Interviewer: The target is an anti-sigma factor antagonist from Kibdelosporangium phytohabitans.

Target sequence: MKQLLRIAAGQVRAAWVLSVAGEIDLSTVDQLDKAVVAAVNEAAGGLVVLDLTEVTFLSSNGMASLLQGNELAATAGIDVRVVVAASGAVRRALEITGLMEFLAIYPTLSDALTL

Starting minibinder: SPSGLTDRELLQLLIQIALGLSPKQVREVAASAARRSKGDKEFIRQAKRLKKEMEKAGKKNAVLFDSVVLAQ

The two are predicted to dock like this:
């Protein structure tokens, strides 16, 4: 069965990691929102890493959800680090909208896990 | 900017994003857009036009463009 968006969650060292694959758009963004809320609740160490390296499309709804999730986490005292590949659709979307400055962006999961 | 988007297209995209944001986030995004538009009279003109259109339609996100205009 093909899924448009796949999300896996788990503890990796000090971080609760959400690994996201597929397309983030109006039809899938609720799945992402619920996963981020759950991750903020699970992040005992105060750090959530949102790994977007396998995301192939990011809509306006998805971009708003990233900013909302970041603010939700900040209100709860939880840091969020977002992994975005050095090139590709997600990085381009965040660059052309000017939204990268509102997120803690890292090029690799390894970098995001470094304290 | 070599983004491939016209100023109007970029502003419309930011409006759509802003529909999902808190008032605080809208102000932050608007301030960032204003800094990026520094010295770009066409960008400011389009922002003013879209603000006026949104106000006529009763859209709450028209405040986004106040920050763009005032920050310059």
């Amino acid at each position: 069965m093909k899924q448009l968006l796949r999300i896996a969650a788990g503890q990796v060292r000090a971080a609760w990691v959400l690994s996201v694959a597929g397309e983030i758009d109006l039809s899938t963004v609720d799945q992402l929102d619920k996963a981020v809320v759950a991750a903020v609740n699970e992040a005992a160490g105060g750090l959530v890493v949102l790994d977007l390296t396998e995301v192939t499309f990011l809509s306006s709804n998805g971009m708003a959800s990233l900013l909302q999730g970041n603010e939700l986490a900040a209100t709860a005292g939880i840091d969020v680090r977002v992994v975005v590949a050095a090139s590709g659709a997600v990085r381009r979307a965040l660059e052309i909208t000017g939204l990268m400055e509102f997120l803690a962006i890292y090029p690799t999961l390894s970098d995001a896990l470094t304290l | 900017s070599p983004s491939g988007l016209t100023d109007r297209e970029l502003l419309q995209l930011l409006i759509q994003i802003a529909l999902g944001l808190s008032p605080k986030q809208v102000r932050e995004v608007a301030a960032s857009a204003a800094r990026r538009s520094k010295g770009d009279k066409e960008f400011i003109r389009q922002a003013k036009r879209l603000k006026k259109e949104m106000e006529k339609a009763g859209k709450k996100n028209a405040v986004l463009f106040d920050s763009v205009v005032l920050a310059q």

Designer: Every structure and outcome here is a computed prediction, not a laboratory measurement.

Interviewer: Does changing the binder by V29I/R36N compromise binding relative to the starting design, our reference?

Designer: Yes, it is predicted to compromise it severely. In the reference's second helix, V29 rests against the target's L99 and F102, while R36 lies against target G98 and hydrogen-bonds to the backbone of T97. The variant has no reliable docked position. Isoleucine adds bulk and asparagine lacks arginine's reach, so either could be responsible.

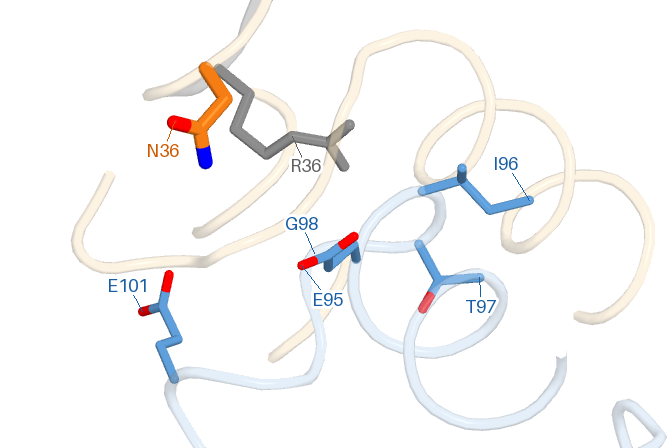
R36N near target T97, G98 and E101, with the variant laid onto the earlier pose, the old side chain gray, the new one orange and target residues blue. Throughout, dashed lines are the polar contacts of just the one model drawn; the text goes by what most predictions agree on, which may be fewer bonds.

Interviewer: How is the thermodynamic favourability of binding affected by V29Y/R36Y?

Designer: It drops steeply in the prediction, and the binder's placement is uncertain. A tyrosine may be too large for valine's spot beside the target's L99 and F102, and a stiff, neutral ring is a poor copy of flexible, charged R36. The two effects can't be separated.

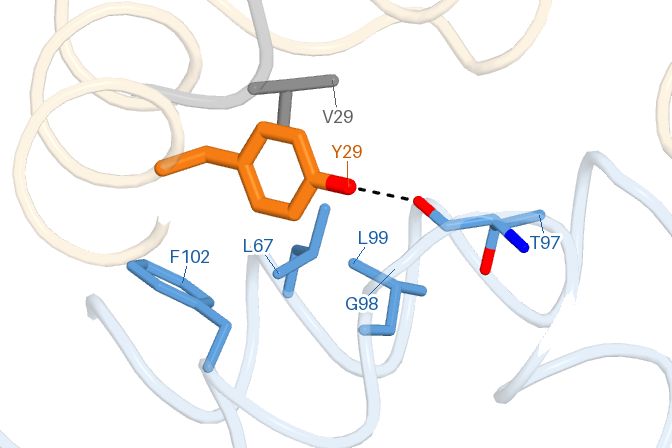
V29Y with target L67, L99 and F102.

Interviewer: Does L5W/Q16S bring about stronger binding than the reference's?

Designer: No, predicted binding weakens greatly. The binder's L5, in its opening loop, leans on target I96, and Q16, in the first helix, only grazes target S60. With no trustworthy pose for the variant, I can only suggest that tryptophan crowds that spot or that serine unsettles the helix.

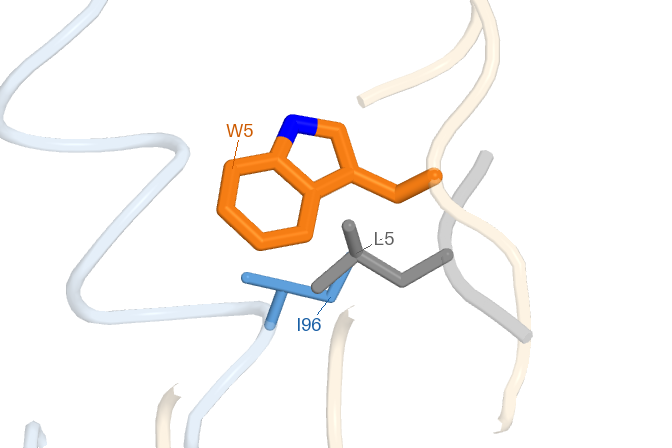
L5W with target I96.

Interviewer: Would the S22G/S32L/R36A variant bind less well?

Designer: Yes, it is expected to bind far less well, with no dependable pose. All three original side chains make hydrogen bonds: S22, in a loop, to target E71; S32, in the second helix, to target E101; and R36 to the target's backbone. None of the replacement side chains can do that, which plausibly explains the loss. We keep the starting design.

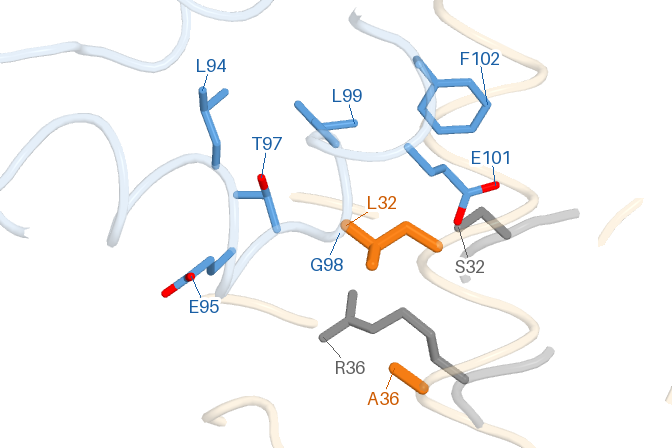
S32L and R36A near target G98, E101 and F102, with the variant laid onto the earlier pose.

Interviewer: Does L10R/I17V/Q25L make this a weaker binder?

Designer: Not weaker; it is predicted to be stronger, and becomes the reference. Q25 in the second helix gives up hydrogen bonds to target E71 and the backbone of L67, while leucine settles against L67, Q68 and E71. In the first helix, V17 keeps isoleucine's contacts with target S60, M63, A64 and L99 but lets go of T97, and R10 leans on target I96, which leucine only brushed.

The binder's L13 also gains target M63 and I96, and its L14 gains L99, though its G20 loses a backbone hydrogen bond to target Q68. Better nonpolar packing may outweigh the lost bonds, but no single change can take the credit.

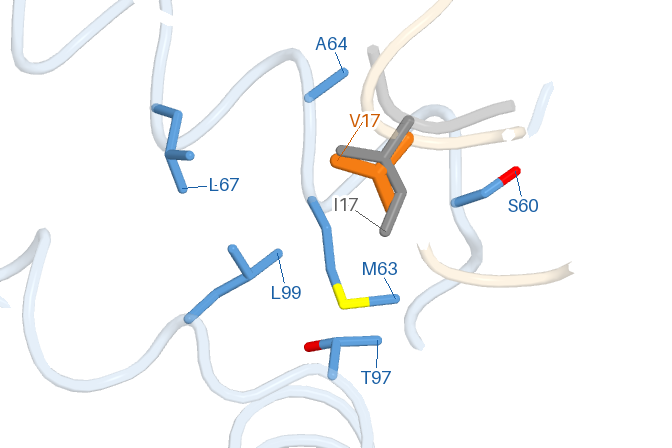
I17V among target S60, M63, A64, T97 and L99.

Interviewer: Which direction does affinity move with V17A/L21Q?

Designer: Sharply downward, as modelled, and no convincing pose emerges. Alanine would fill less of the patch around target M63 and L99. Glutamine puts a polar group where the binder's loop residue L21 covers target A64, L67 and Q68. Both probably erode the hydrophobic contact.

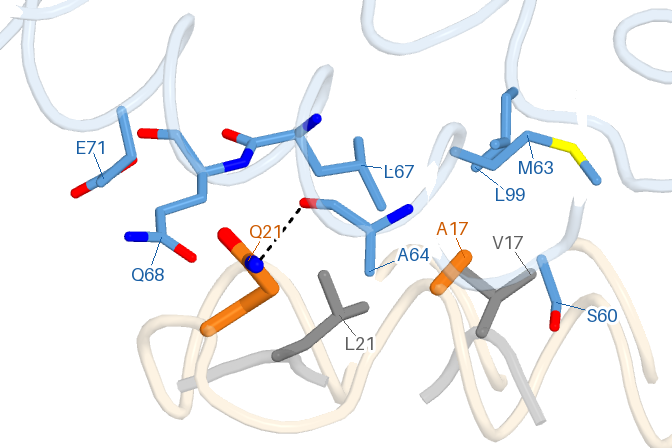
L21Q and V17A with target M63, A64, L67, Q68 and L99.

Interviewer: Does L14M/V17I/S32N compromise binding?

Designer: Yes, badly, according to the prediction. In the first helix, M14 loses leucine's contact with target L99 and only skims T97, while I17 regains T97. N32 still touches target F102, but its hydrogen bond moves from E101 to the backbone of G98. The binder's R35 also loses its salt bridge to target E101, and R36 its bond to the T97 backbone. Disruption of that polar cluster is a plausible cause, though nothing isolates it.

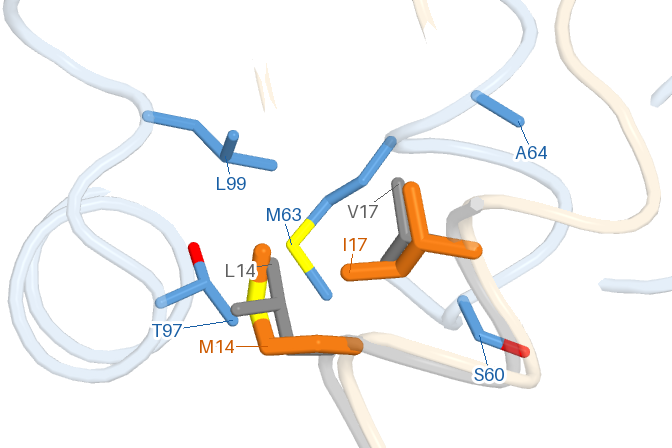
V17I and L14M with target S60, M63, A64, T97 and L99.

Interviewer: What does E28A do to the favourability of binding?

Designer: The computed favourability is about the same, so the reference stays. This second-helix position makes only glancing contact with target F102, whether it holds glutamate or alanine. The acidic side chain seems to contribute little here.

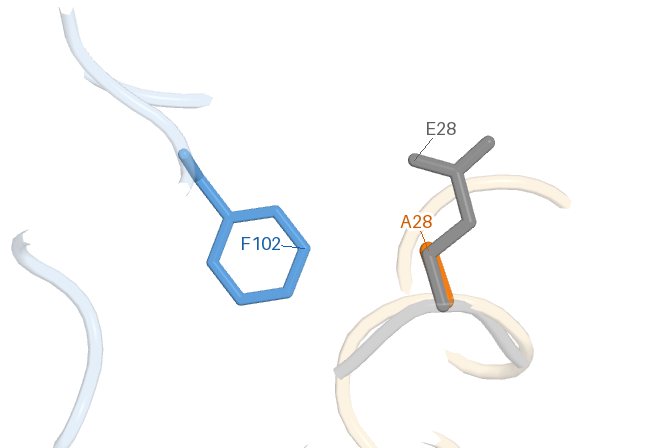
E28A beside target F102.

Interviewer: Does L13H bring about stronger binding?

Designer: No, modelled binding weakens. In the first helix, L13 sits against target M63, I96 and T97, whereas histidine only brushes S60 and T97. The binder's S3 also loses its backbone hydrogen bond to target R92. This is a single change, so the loss belongs to it, probably because a flat, more polar ring fits that greasy surface poorly.

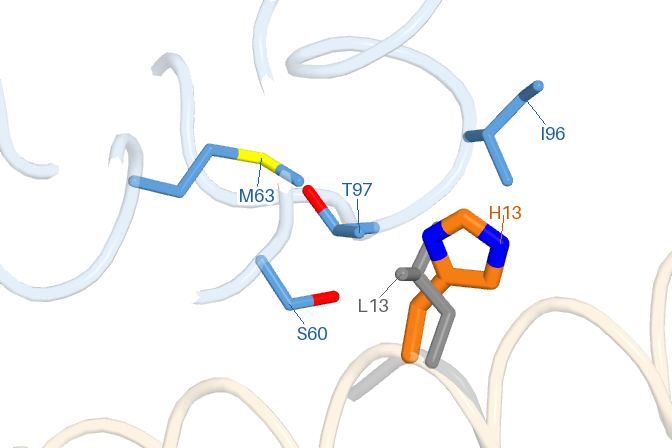
L13H with target S60, M63, I96 and T97.

Interviewer: Would the E28H/R36I variant bind less well?

Designer: Yes, much less well in the prediction. H28 makes fuller contact with target F102, but I36 loses arginine's hold on target T97 and G98 and hardly reaches I96. The binder's V29 comes away from target L99 and F102, and its L25 from L67. New contacts, from the binder's R10, L14 and G20 to target I96, T97 and Q68 respectively, don't compensate. I infer that the second helix sits less snugly, perhaps for want of R36.

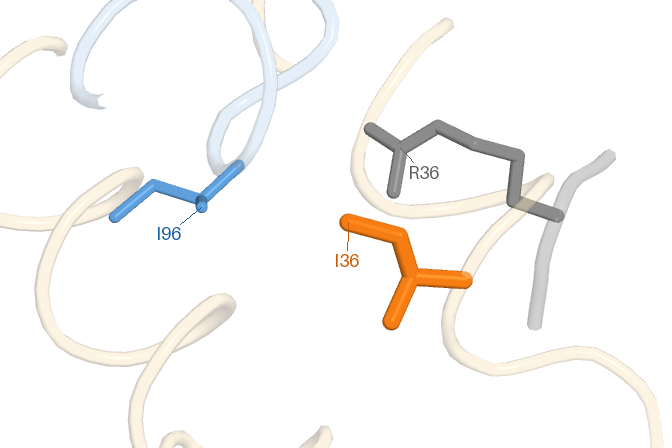
R36I near target I96, with the old binder laid onto the new pose.

Interviewer: Might K38E make this a weaker binder?

Designer: No, the prediction is a stronger one, and it becomes the reference. Position 38 is in the loop after the second helix, and neither lysine nor glutamate has a lasting contact with the target, so contacts don't explain the gain. Reversing a charge in this lysine- and arginine-rich stretch might ease repulsion within the binder.

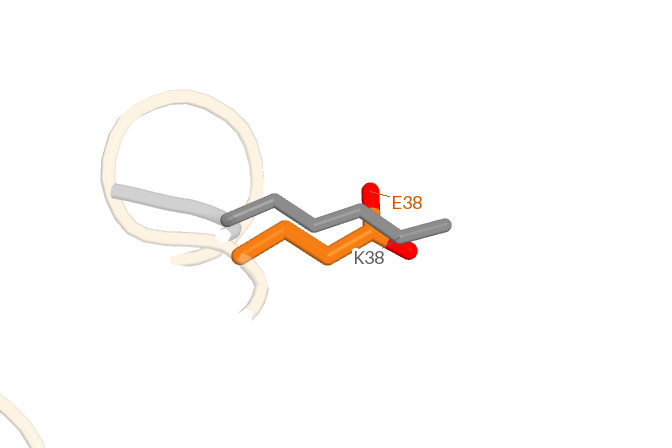
K38E, with no target residue close enough to be drawn.

Interviewer: Which way does affinity move with S37F/D66L?

Designer: Predicted affinity moves upward, and we carry both changes forward. Position 37 in the second helix and position 66 in the fourth make no persistent contact with the target before or after. The only difference noted is the loss of a salt bridge between the binder's R36 and target E101, which hardly accounts for a gain. The hydrophobic replacements might firm up the binder's own fold, but that is conjecture.

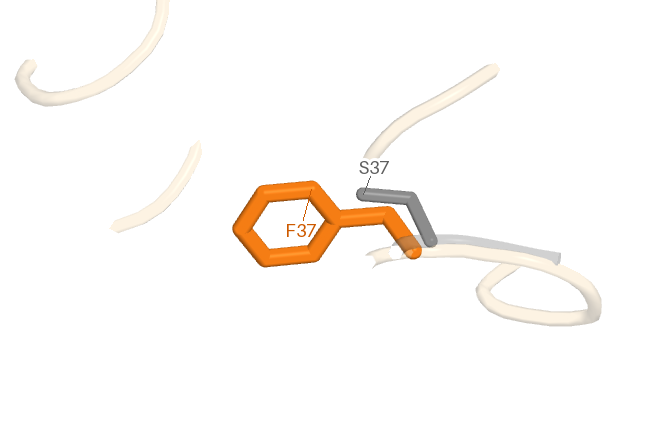
S37F, with no target residue near enough to show.

Interviewer: Does L21D/L25T compromise binding?

Designer: Yes, the predicted loss is large, and the variant can't be placed with confidence. Together these leucines cover the target's helix at A64, L67, Q68 and E71. Aspartate brings a negative charge to a partly nonpolar surface near acidic E71, and threonine is shorter and more polar than leucine. Either could spoil the fit.

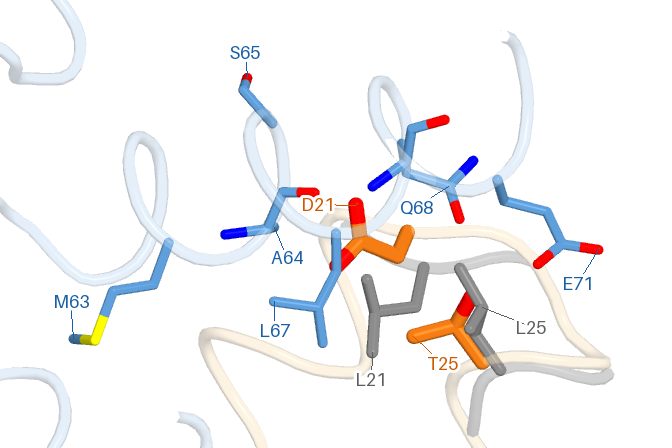
L21D and L25T near target A64, L67, Q68 and E71, with the variant laid onto the earlier pose.

Interviewer: How does V17Q/V29S/R36H affect the favourability of binding?

Designer: It falls a long way in the model, with no credible pose. Both valines touch target L99, and both become polar. Histidine is also shorter than R36, which in this reference hydrogen-bonds to the target's backbone at T97 and G98. Hydrophobic and polar contacts are probably disturbed together.

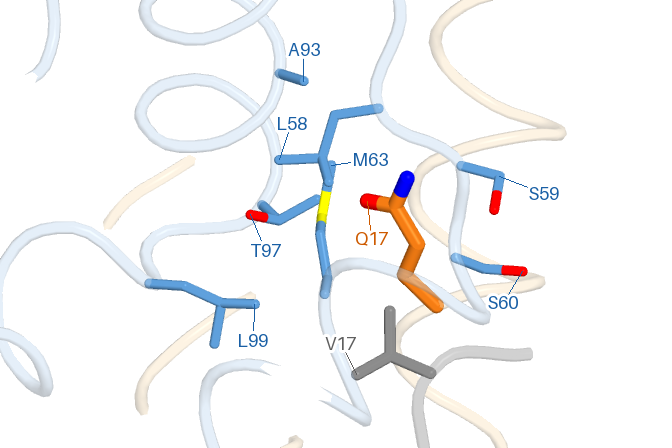
V17Q with target S60, M63, T97 and L99.

Interviewer: Does V17L give stronger binding?

Designer: No, binding is predicted to weaken. Leucine keeps target M63, A64 and L99 but loses S60, and new contacts from the binder's S3 to target I96 and from its E28 to target F102 don't make up the difference. Both residues are hydrophobic, so shape is the likely issue: valine is smaller and branches closer to the backbone.

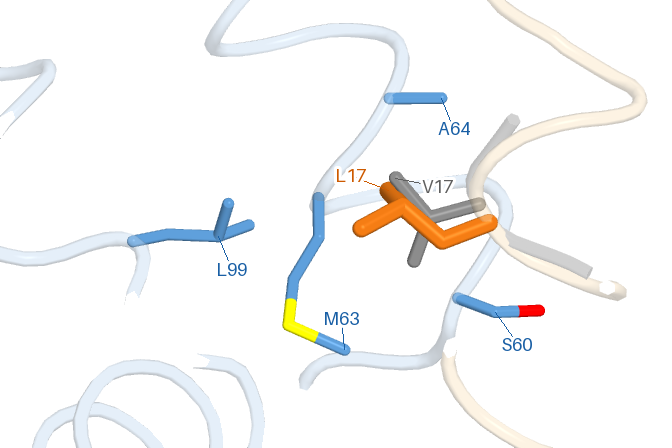
V17L among target S60, M63, A64 and L99.

Interviewer: Would the R10L/A34K variant bind less well?

Designer: No, it is expected to bind better, and it becomes the reference. R10 only grazes target I96 by now, and the restored leucine lightly touches I96 and T97. Position 34, in the second helix, has no stable target contact either way. Elsewhere the binder's S3 gains target I96, its E28 gains F102, and its R36 adds a hydrogen bond to the I96 backbone. The benefit may be indirect, and I can't assign it to either change.

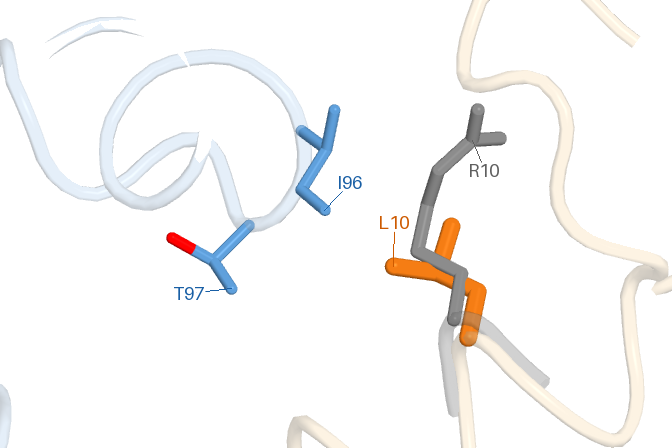
R10L beside target I96 and T97.

Interviewer: Does L13Y/R36Y make this a weaker binder?

Designer: Yes, a far weaker one by prediction. Y13 keeps leucine's contact with target T97, adds S59, S60 and M63, and hydrogen-bonds to the backbone of L58 and S59. Y36 lies against target T97 and G98, trading arginine's backbone bonds at I96 and T97 for one at E95. The binder's L5 and L10 gain target I96 and T97 respectively, but its V17 loses target L99. The rings may displace the central packing; added contacts evidently don't guarantee a better design.

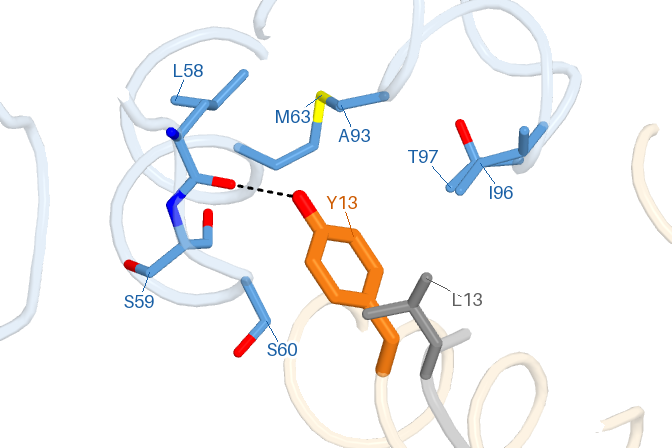
L13Y with target L58, S59, S60, M63 and T97.

Interviewer: Which design comes out best overall?

Designer: The reference established by R10L/A34K. It differs from the start by I17V/Q25L/A34K/S37F/K38E/D66L and is predicted to bind far better, with a confidently modelled interface.

Final sequence: SPSGLTDRELLQLLIQVALGLSPKLVREVAASAKRRFEGDKEFIRQAKRLKKEMEKAGKKNAVLFLSVVLAQ

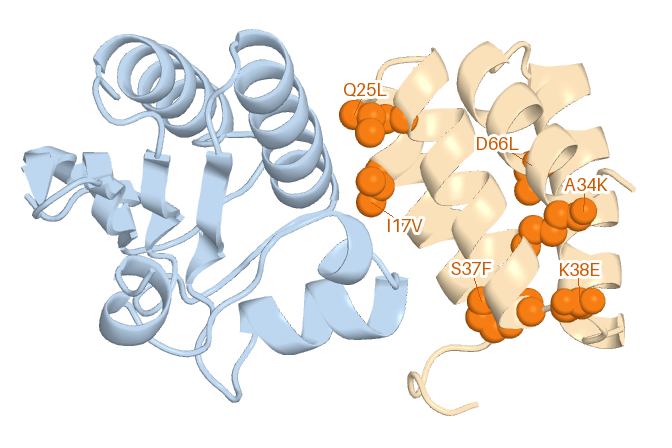
The whole final complex, with the target pale blue, the binder pale orange and side chains that differ from the start as orange spheres.

Interviewer: What does this target want from a binder?

Designer: The predictions favor aliphatic side chains of the right size across the target's M63, A64, L67, L99 and F102, supplied by the binder's V17, L21, L25 and V29, with L13 and L14 against target T97. Single changes support valine over leucine at 17 and leucine over histidine at 13; the other preferences at these positions rest on contacts and combined changes.

Around that patch they favor polar partners: the binder's S32 and R35 for target E101, its K24 for target E71, and its R36 for the target's backbone at I96 and T97. Every variant replacing R36 fares far worse, although it is never changed alone. Position 28 tolerates alanine, and changes away from the interface, such as K38E, can help. The predictions argue against shortening R36, making the central hydrophobic positions polar, or putting large rings at 13, 29 or 36.